Scientist: The target is a 2'-5' RNA ligase from Actinomycetes, or possibly one domain of it. Its sequence is: MVEPTQTAVIVPVAAAEPAVADHRSRLDQSAAWGVPAHVTVLYPFVPPADVDPDVVRRLREACAAVPAFDCAFAECAWFGDDVLWLAPEPDRPFRALTERVCDAFPGVLPYGGRFEDVVPHLTVGEARLGSAAELRRVAAEVGVALPVATRIDRARLIAGTDHPGSWRTVAELPLGPPIPTLAGN

The starting design is a 65-residue minibinder: NDPFTDEEQEELEELEDREEEIREALRSGGGSSRRERDQLYMLLPQVLIAIYVFFQARRRRRAAQ

Modelled complex:
């Protein structure tokens, strides 16, 4: 058994798996680690040795402060020829999740403090793991399957190493109740 | 065609500087440990996506004129 070396907080997006899973398996490093299709809330999170019942409770409280929400991934987006990703709409509740978790863990900053302006996204692939031509073909195939619409109702605390298939769920982190649509409007 | 505002220019330069810092760190041996290298590889797409969002926001402002 290999002890985990890292943790992360993610939102799994099971509804996207039919569109992206096969592509991610080849073109996304996190898929090689065993991470499902997701939007990252905070990575790296605390060292695995620091994960105890209090950390899990605080994460659950932070996530429960964000109501469950409907989300669509309607378009492929790019950075240059290098990265293919899906933009969530709305993205603000994902930003709220990151803000709530960071508020609960003030010493834990996105990417160790190396970057503050996290943009919510679902990575499909990177050219460095294949080619730009392959990513262009992937974008065309994924685009046929969009929009992907789903309810987002949970995040996950995950832990693993840099070994294939090493990442696993440590805790489920439910979001709060959805905000009801006003009756009679 | 239109020049960047001073604020736009400064924002873009900061993002591009961050991108280059990450790429240089990866070229210099991929960081000092495998975990650091993995974290840099996870960070790079985040910076690249922020650059994309910068240009998309500018494009939308231009289109609304």
């Amino acid at each position: 058994m290999v002890e985990p070396t890292q943790t992360a907080v993610i939102v799994p997006v099971a509804a996207a798996e039919p569109a992206v899973a096969d592509h991610r398996s080849r073109l996304d490093q996190s898929a090689a680690w065993g991470v499902p299709a997701h939007v990252t809330v905070l990575y790296p999170f605390v060292p695995p040795a620091d994960v105890d019942p209090d950390v899990v409770r605080r994460l659950r409280e932070a996530c429960a402060a964000v109501p469950a929400f409907d989300c669509a991934f309607a378009e492929c987006a790019w950075f240059g020829d290098d990265v293919l990703w899906l933009a969530p709409e709305p993205d603000r509740p994902f930003r709220a999740l990151t803000e709530r978790v960071c508020d609960a863990f003030p010493g834990v900053l996105p990417y160790g403090g190396r970057f503050e302006d996290v943009v919510p996204h679902l990575t499909v692939g990177e050219a460095r793991l294949g080619s730009a031509a392959e990513l262009r073909r992937v974008a065309a195939e994924v685009g046929v399957a969009l929009p992907v619409a789903t309810r987002i109702d949970r995040a996950r605390l995950i832990a693993g190493t840099d070994h294939p298939g090493s990442w696993r769920t440590v805790a489920e982190l439910p979001l709060g109740p959805p905000i009801p649509t006003l009756a009679g409007n | 065609n239109d020049p960047f505002t001073d604020e736009e220019q400064e924002e873009l330069e900061e993002l591009e500087d961050r991108e280059e810092e990450i790429r240089e760190a990866l070229r210099s041996g991929g960081g000092s440990s495998r975990r650091e290298r993995d974290q840099l590889y996870m960070l790079l797409p985040q910076v690249l996506i922020a650059i994309y969002v910068f240009f998309q926001a500018r494009r939308r402002r231009r289109a609304a004129q």

What is the site like?

Colleague: It spans strands, loops and part of a helix, mixing aromatic target residues such as F79, W85 and Y111 with charged ones such as D82, R114, D117 and R128. Every structure and effect on binding here is computed rather than measured.

Scientist: Each trial mutates the parent sequence, meaning the best binder so far. Does L to E at position 15, with V to I at position 53, enhance binding?

Colleague: No, it reduces predicted binding. The mutations put a charge in the binder's first helix and a little bulk in its second. Neither design has a reliable placement on the target, so contacts cannot explain the drop.

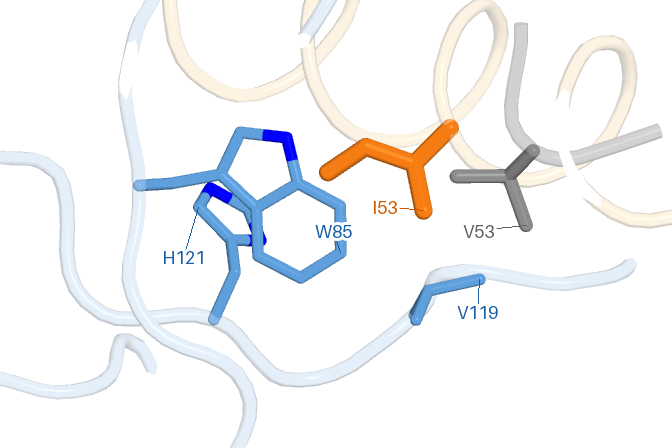
V to I at position 53 near target W85, V119 and H121, with the old binder laid onto the new pose, the old side chain gray, the new one orange and target residues blue. Only one of the repeated predictions is pictured each time, with dashes for its possible hydrogen bonds; the text follows the consensus of the predictions, so the two can differ.

Scientist: With R to N at position 23 and Y to M at position 52, does the binder gain or lose affinity?

Colleague: It is predicted to lose affinity. The first helix gives up a positive charge and the second an aromatic ring, but the placement remains uncertain and neither mutation can be singled out.

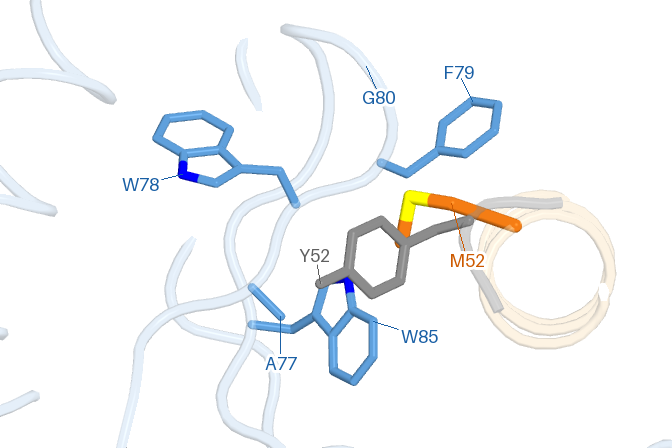
Y to M at position 52, with target W78, F79 and W85.

Scientist: How does L to K at position 40, with V to T at position 47, stack up against the parent sequence?

Colleague: Behind it, in the predictions. Two hydrophobic side chains in the second helix become charged or polar, again without a dependable pose to interpret. The starting design stays.

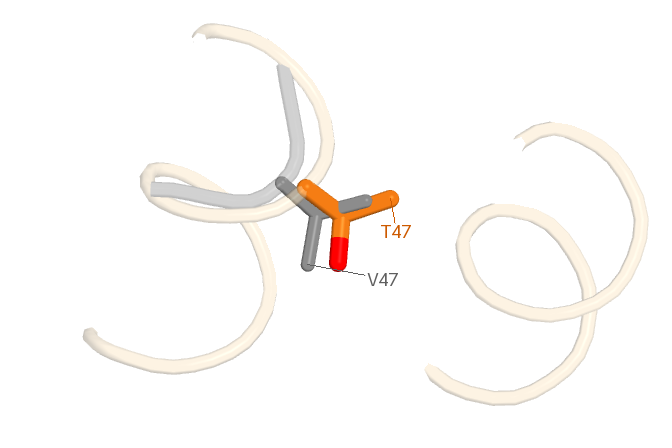
V to T at position 47, with the old binder laid onto the new pose and no target residue close enough to draw.

Scientist: Suppose the parent sequence acquires S to A at position 28 and V to E at position 47. Which way does binding move?

Colleague: Upward, by a large computed margin, and both mutations carry forward. The binder now has a credible pose, in which its E47 forms a salt bridge with the positively charged target R114. A28, in the first helix, has no lasting target contact, though alanine generally favors helices more than serine does. Either mutation could contribute.

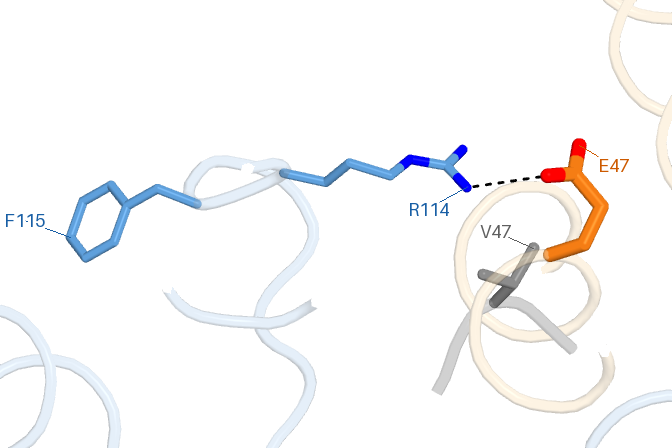
V to E at position 47, with target R114 and F115.

Scientist: Is A to Q at position 50, with A to K at position 57, bad news for binding?

Colleague: No, good news: predicted binding rises, and both join the parent sequence. In the second helix, A50 only grazes target R114, whereas Q50 rests against target F115 and hydrogen-bonds to the backbone of target D117. K57 forms a salt bridge with that same aspartate, where alanine has no steady partner. Binder Q46 also gains a hydrogen bond to target R114. The longer polar side chains plausibly help by reaching this loop, though their shares cannot be separated.

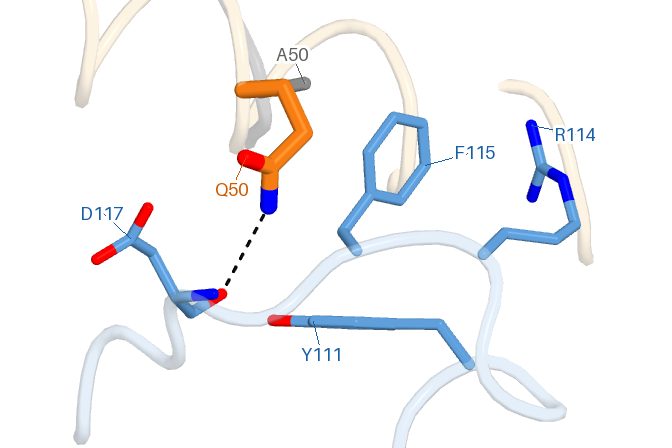
A to Q at position 50, with target Y111, R114, F115 and D117.

Scientist: Does L to D at position 43 enhance binding?

Colleague: No, modelled binding is essentially unaltered, so the parent sequence stays. This second-helix leucine brushes target R114, while aspartate holds no contact. Binder Q46 and E47 lose their bonds to R114, and Q50 leaves target F115. The contacts do not explain why those losses cost so little.

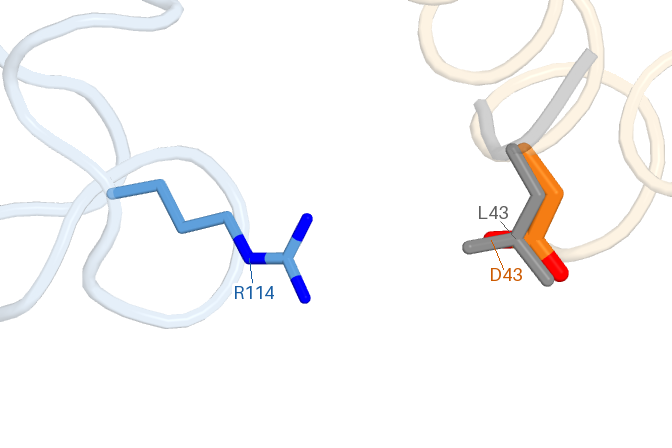
L to D at position 43, with target R114.

Scientist: With R to E at both positions 18 and 34, is affinity gained or lost?

Colleague: Predicted affinity falls sharply, and the pair is dropped. In the parent sequence, first-helix R18 lies near the like charge of target R114, and second-helix R34 has no steady partner. Glutamate at 18 might seem a natural fit, yet the variant has no trustworthy pose. The large shift in net charge may matter, but the contacts offer no explanation.

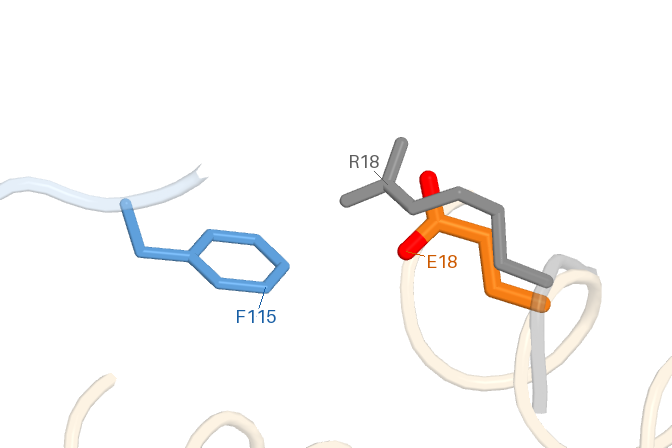
R to E at position 18 near target F115, with the variant laid onto the earlier design's pose.

Scientist: How does V to M at position 53 compare with the parent sequence?

Colleague: It falls behind on computed binding, so valine stays. V53 sits against target D117, and methionine touches both D117 and target V119. Touching more need not help: the longer, more flexible side chain may be costlier to hold in place.

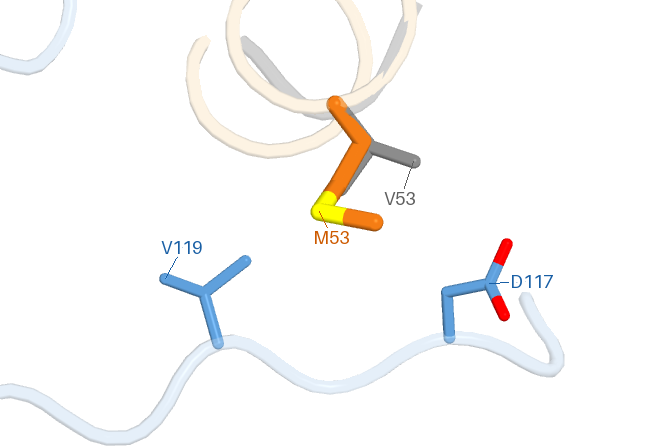
V to M at position 53, with target D117 and V119.

Scientist: If the parent sequence takes P to T at position 45, where does binding go?

Colleague: Upward, the predictions say, and T45 is kept. Proline lightly touches target V83, and threonine skims both V83 and target F79. Elsewhere, binder R35 and D38 gain salt bridges with target D162 and R128 respectively, while E47 loses its bridge to target R114. Proline interrupts helical hydrogen bonding, so replacing it may let the second helix settle better along the site.

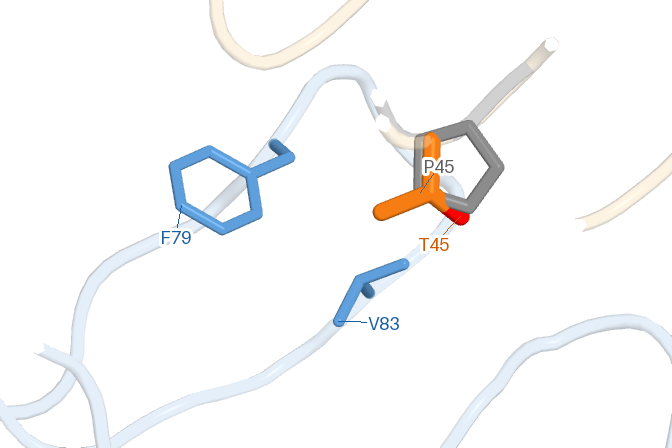
P to T at position 45, with target F79 and V83.

Scientist: Does L to I at position 26, with E to V at position 47, improve binding?

Colleague: No, predicted binding is about the same, and neither is kept. Position 26 in the first helix and position 47 lack steady target contacts both before and after. Binder K57 gains a salt bridge with target E116, without evident benefit.

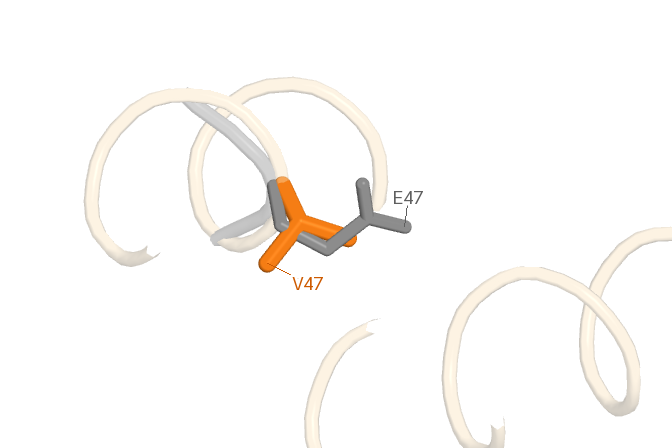
E to V at position 47, with no target residue near enough to show.

Scientist: Does R to E at position 18, alone, gain or lose affinity?

Colleague: Neither; computed affinity is conserved, and R18 stays. Neither side chain holds on to the target, although binder E47 regains its bridge to target R114 and I49 meets target Y111. This does not pin the earlier collapse on position 34, because the parent sequence has since changed.

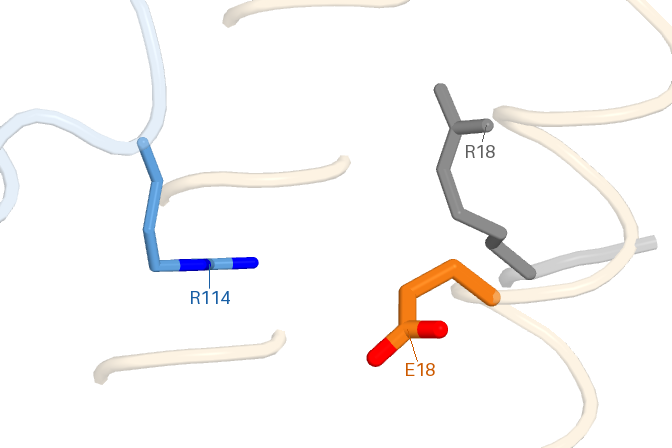
R to E at position 18, with target R114.

Scientist: How does E to R at position 13, with L to D at position 43, stack up?

Colleague: Roughly level in the predictions, so neither carries forward. Position 13, in the first helix, has no stable contact with either charge. D43 makes a hydrogen bond to target Y111 where leucine has no partner, but the cost of drawing aspartate out of water may offset it.

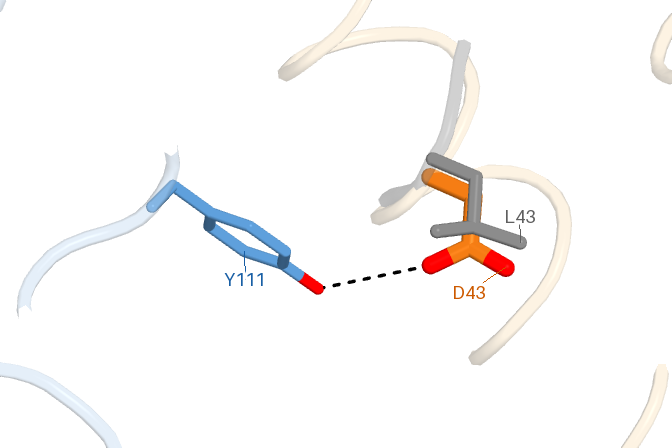
L to D at position 43, with target Y111.

Scientist: Suppose the only mutation is E to V at position 47. Which way does binding move?

Colleague: Probably nowhere; the prediction stays flat and E47 remains. Neither residue engages the target steadily, though binder Q46 loses its packing against target Y111. Whatever glutamate contributes when it first appears, it seems dispensable in this parent sequence.

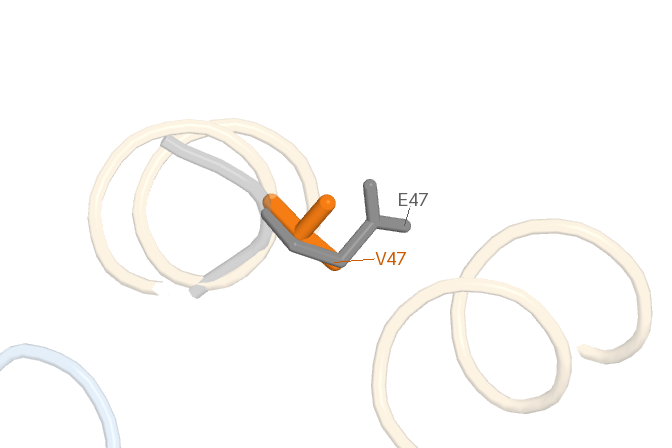
E to V at position 47, with no target residue within drawing distance.

Scientist: Frankly, is R to D at position 34, with M to F at position 42, bad news?

Colleague: No, it is neutral news for predicted binding, and the parent sequence stands. Position 34 loses a glancing contact with target D162. At position 42, in the second helix, methionine and phenylalanine both lie against target Y43, suggesting that either hydrophobic side chain can serve.

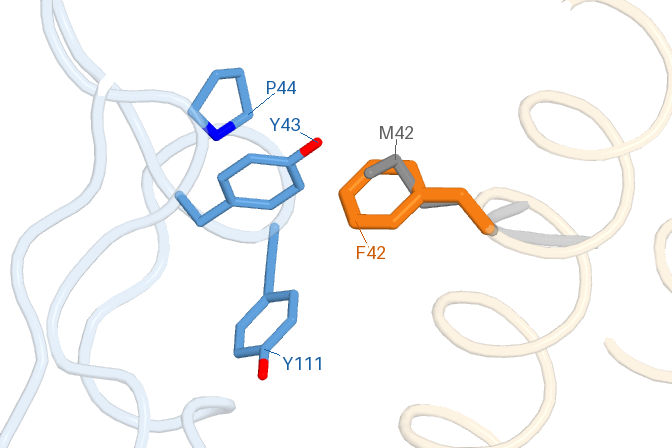
M to F at position 42, with target Y43, P44 and Y111.

Scientist: Does R to K at position 59 enhance binding?

Colleague: No, expected binding is about unchanged, and arginine stays. This second-helix position keeps its positive charge and has no persistent target contact either way.

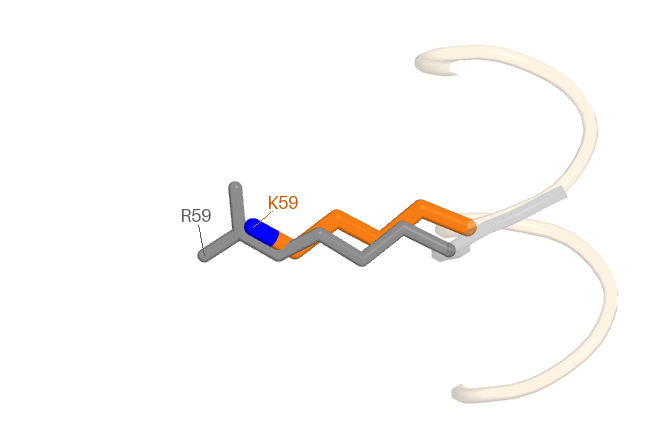
R to K at position 59, with no target residue close enough to appear.

Scientist: Which design is best overall?

Colleague: The one carrying A28, T45, E47, Q50 and K57. It has a confidently modelled interface and is predicted to bind far better than the start: NDPFTDEEQEELEELEDREEEIREALRAGGGSSRRERDQLYMLLTQELIQIYVFFQKRRRRRAAQ

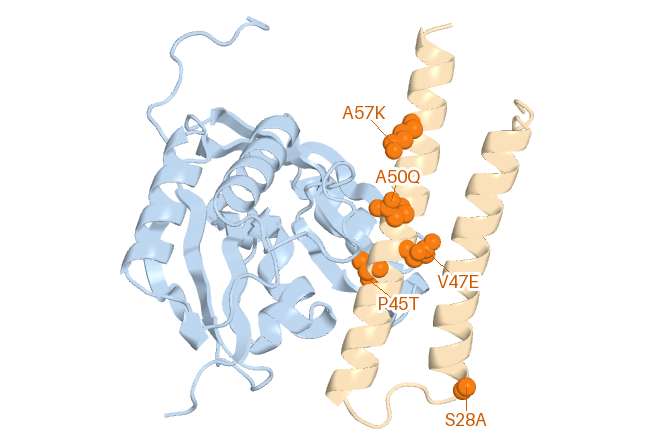
The final complex, with the target pale blue, the binder pale orange and side chains that differ from the start as orange spheres.

Scientist: What does this target want from a binder?

Colleague: The predictions favor a second helix with a hydrophobic face flanked by complementary charges. Binder L48, I49 and Y52 gather on target F79, with I49 and Y52 also reaching V119, and Y52 meeting W85. Binder Y41, M42 and Q46 lie against target R128, Y43 and Y111 respectively. Positive binder residues R23, R35 and K57 pair with target D82, D162 and D117, and binder D38 pairs with target R128. Most of these roles rest on modelled contacts rather than isolated mutations.

They also favor threonine over proline at 45, compact valine over methionine at 53, and Q50 with K57 over two alanines. A28 and E47 help as a pair, although valine later does as well at 47. The combination most worth avoiding is glutamate at both 18 and 34, and an extra hydrogen bond or salt bridge does not by itself promise better predicted binding.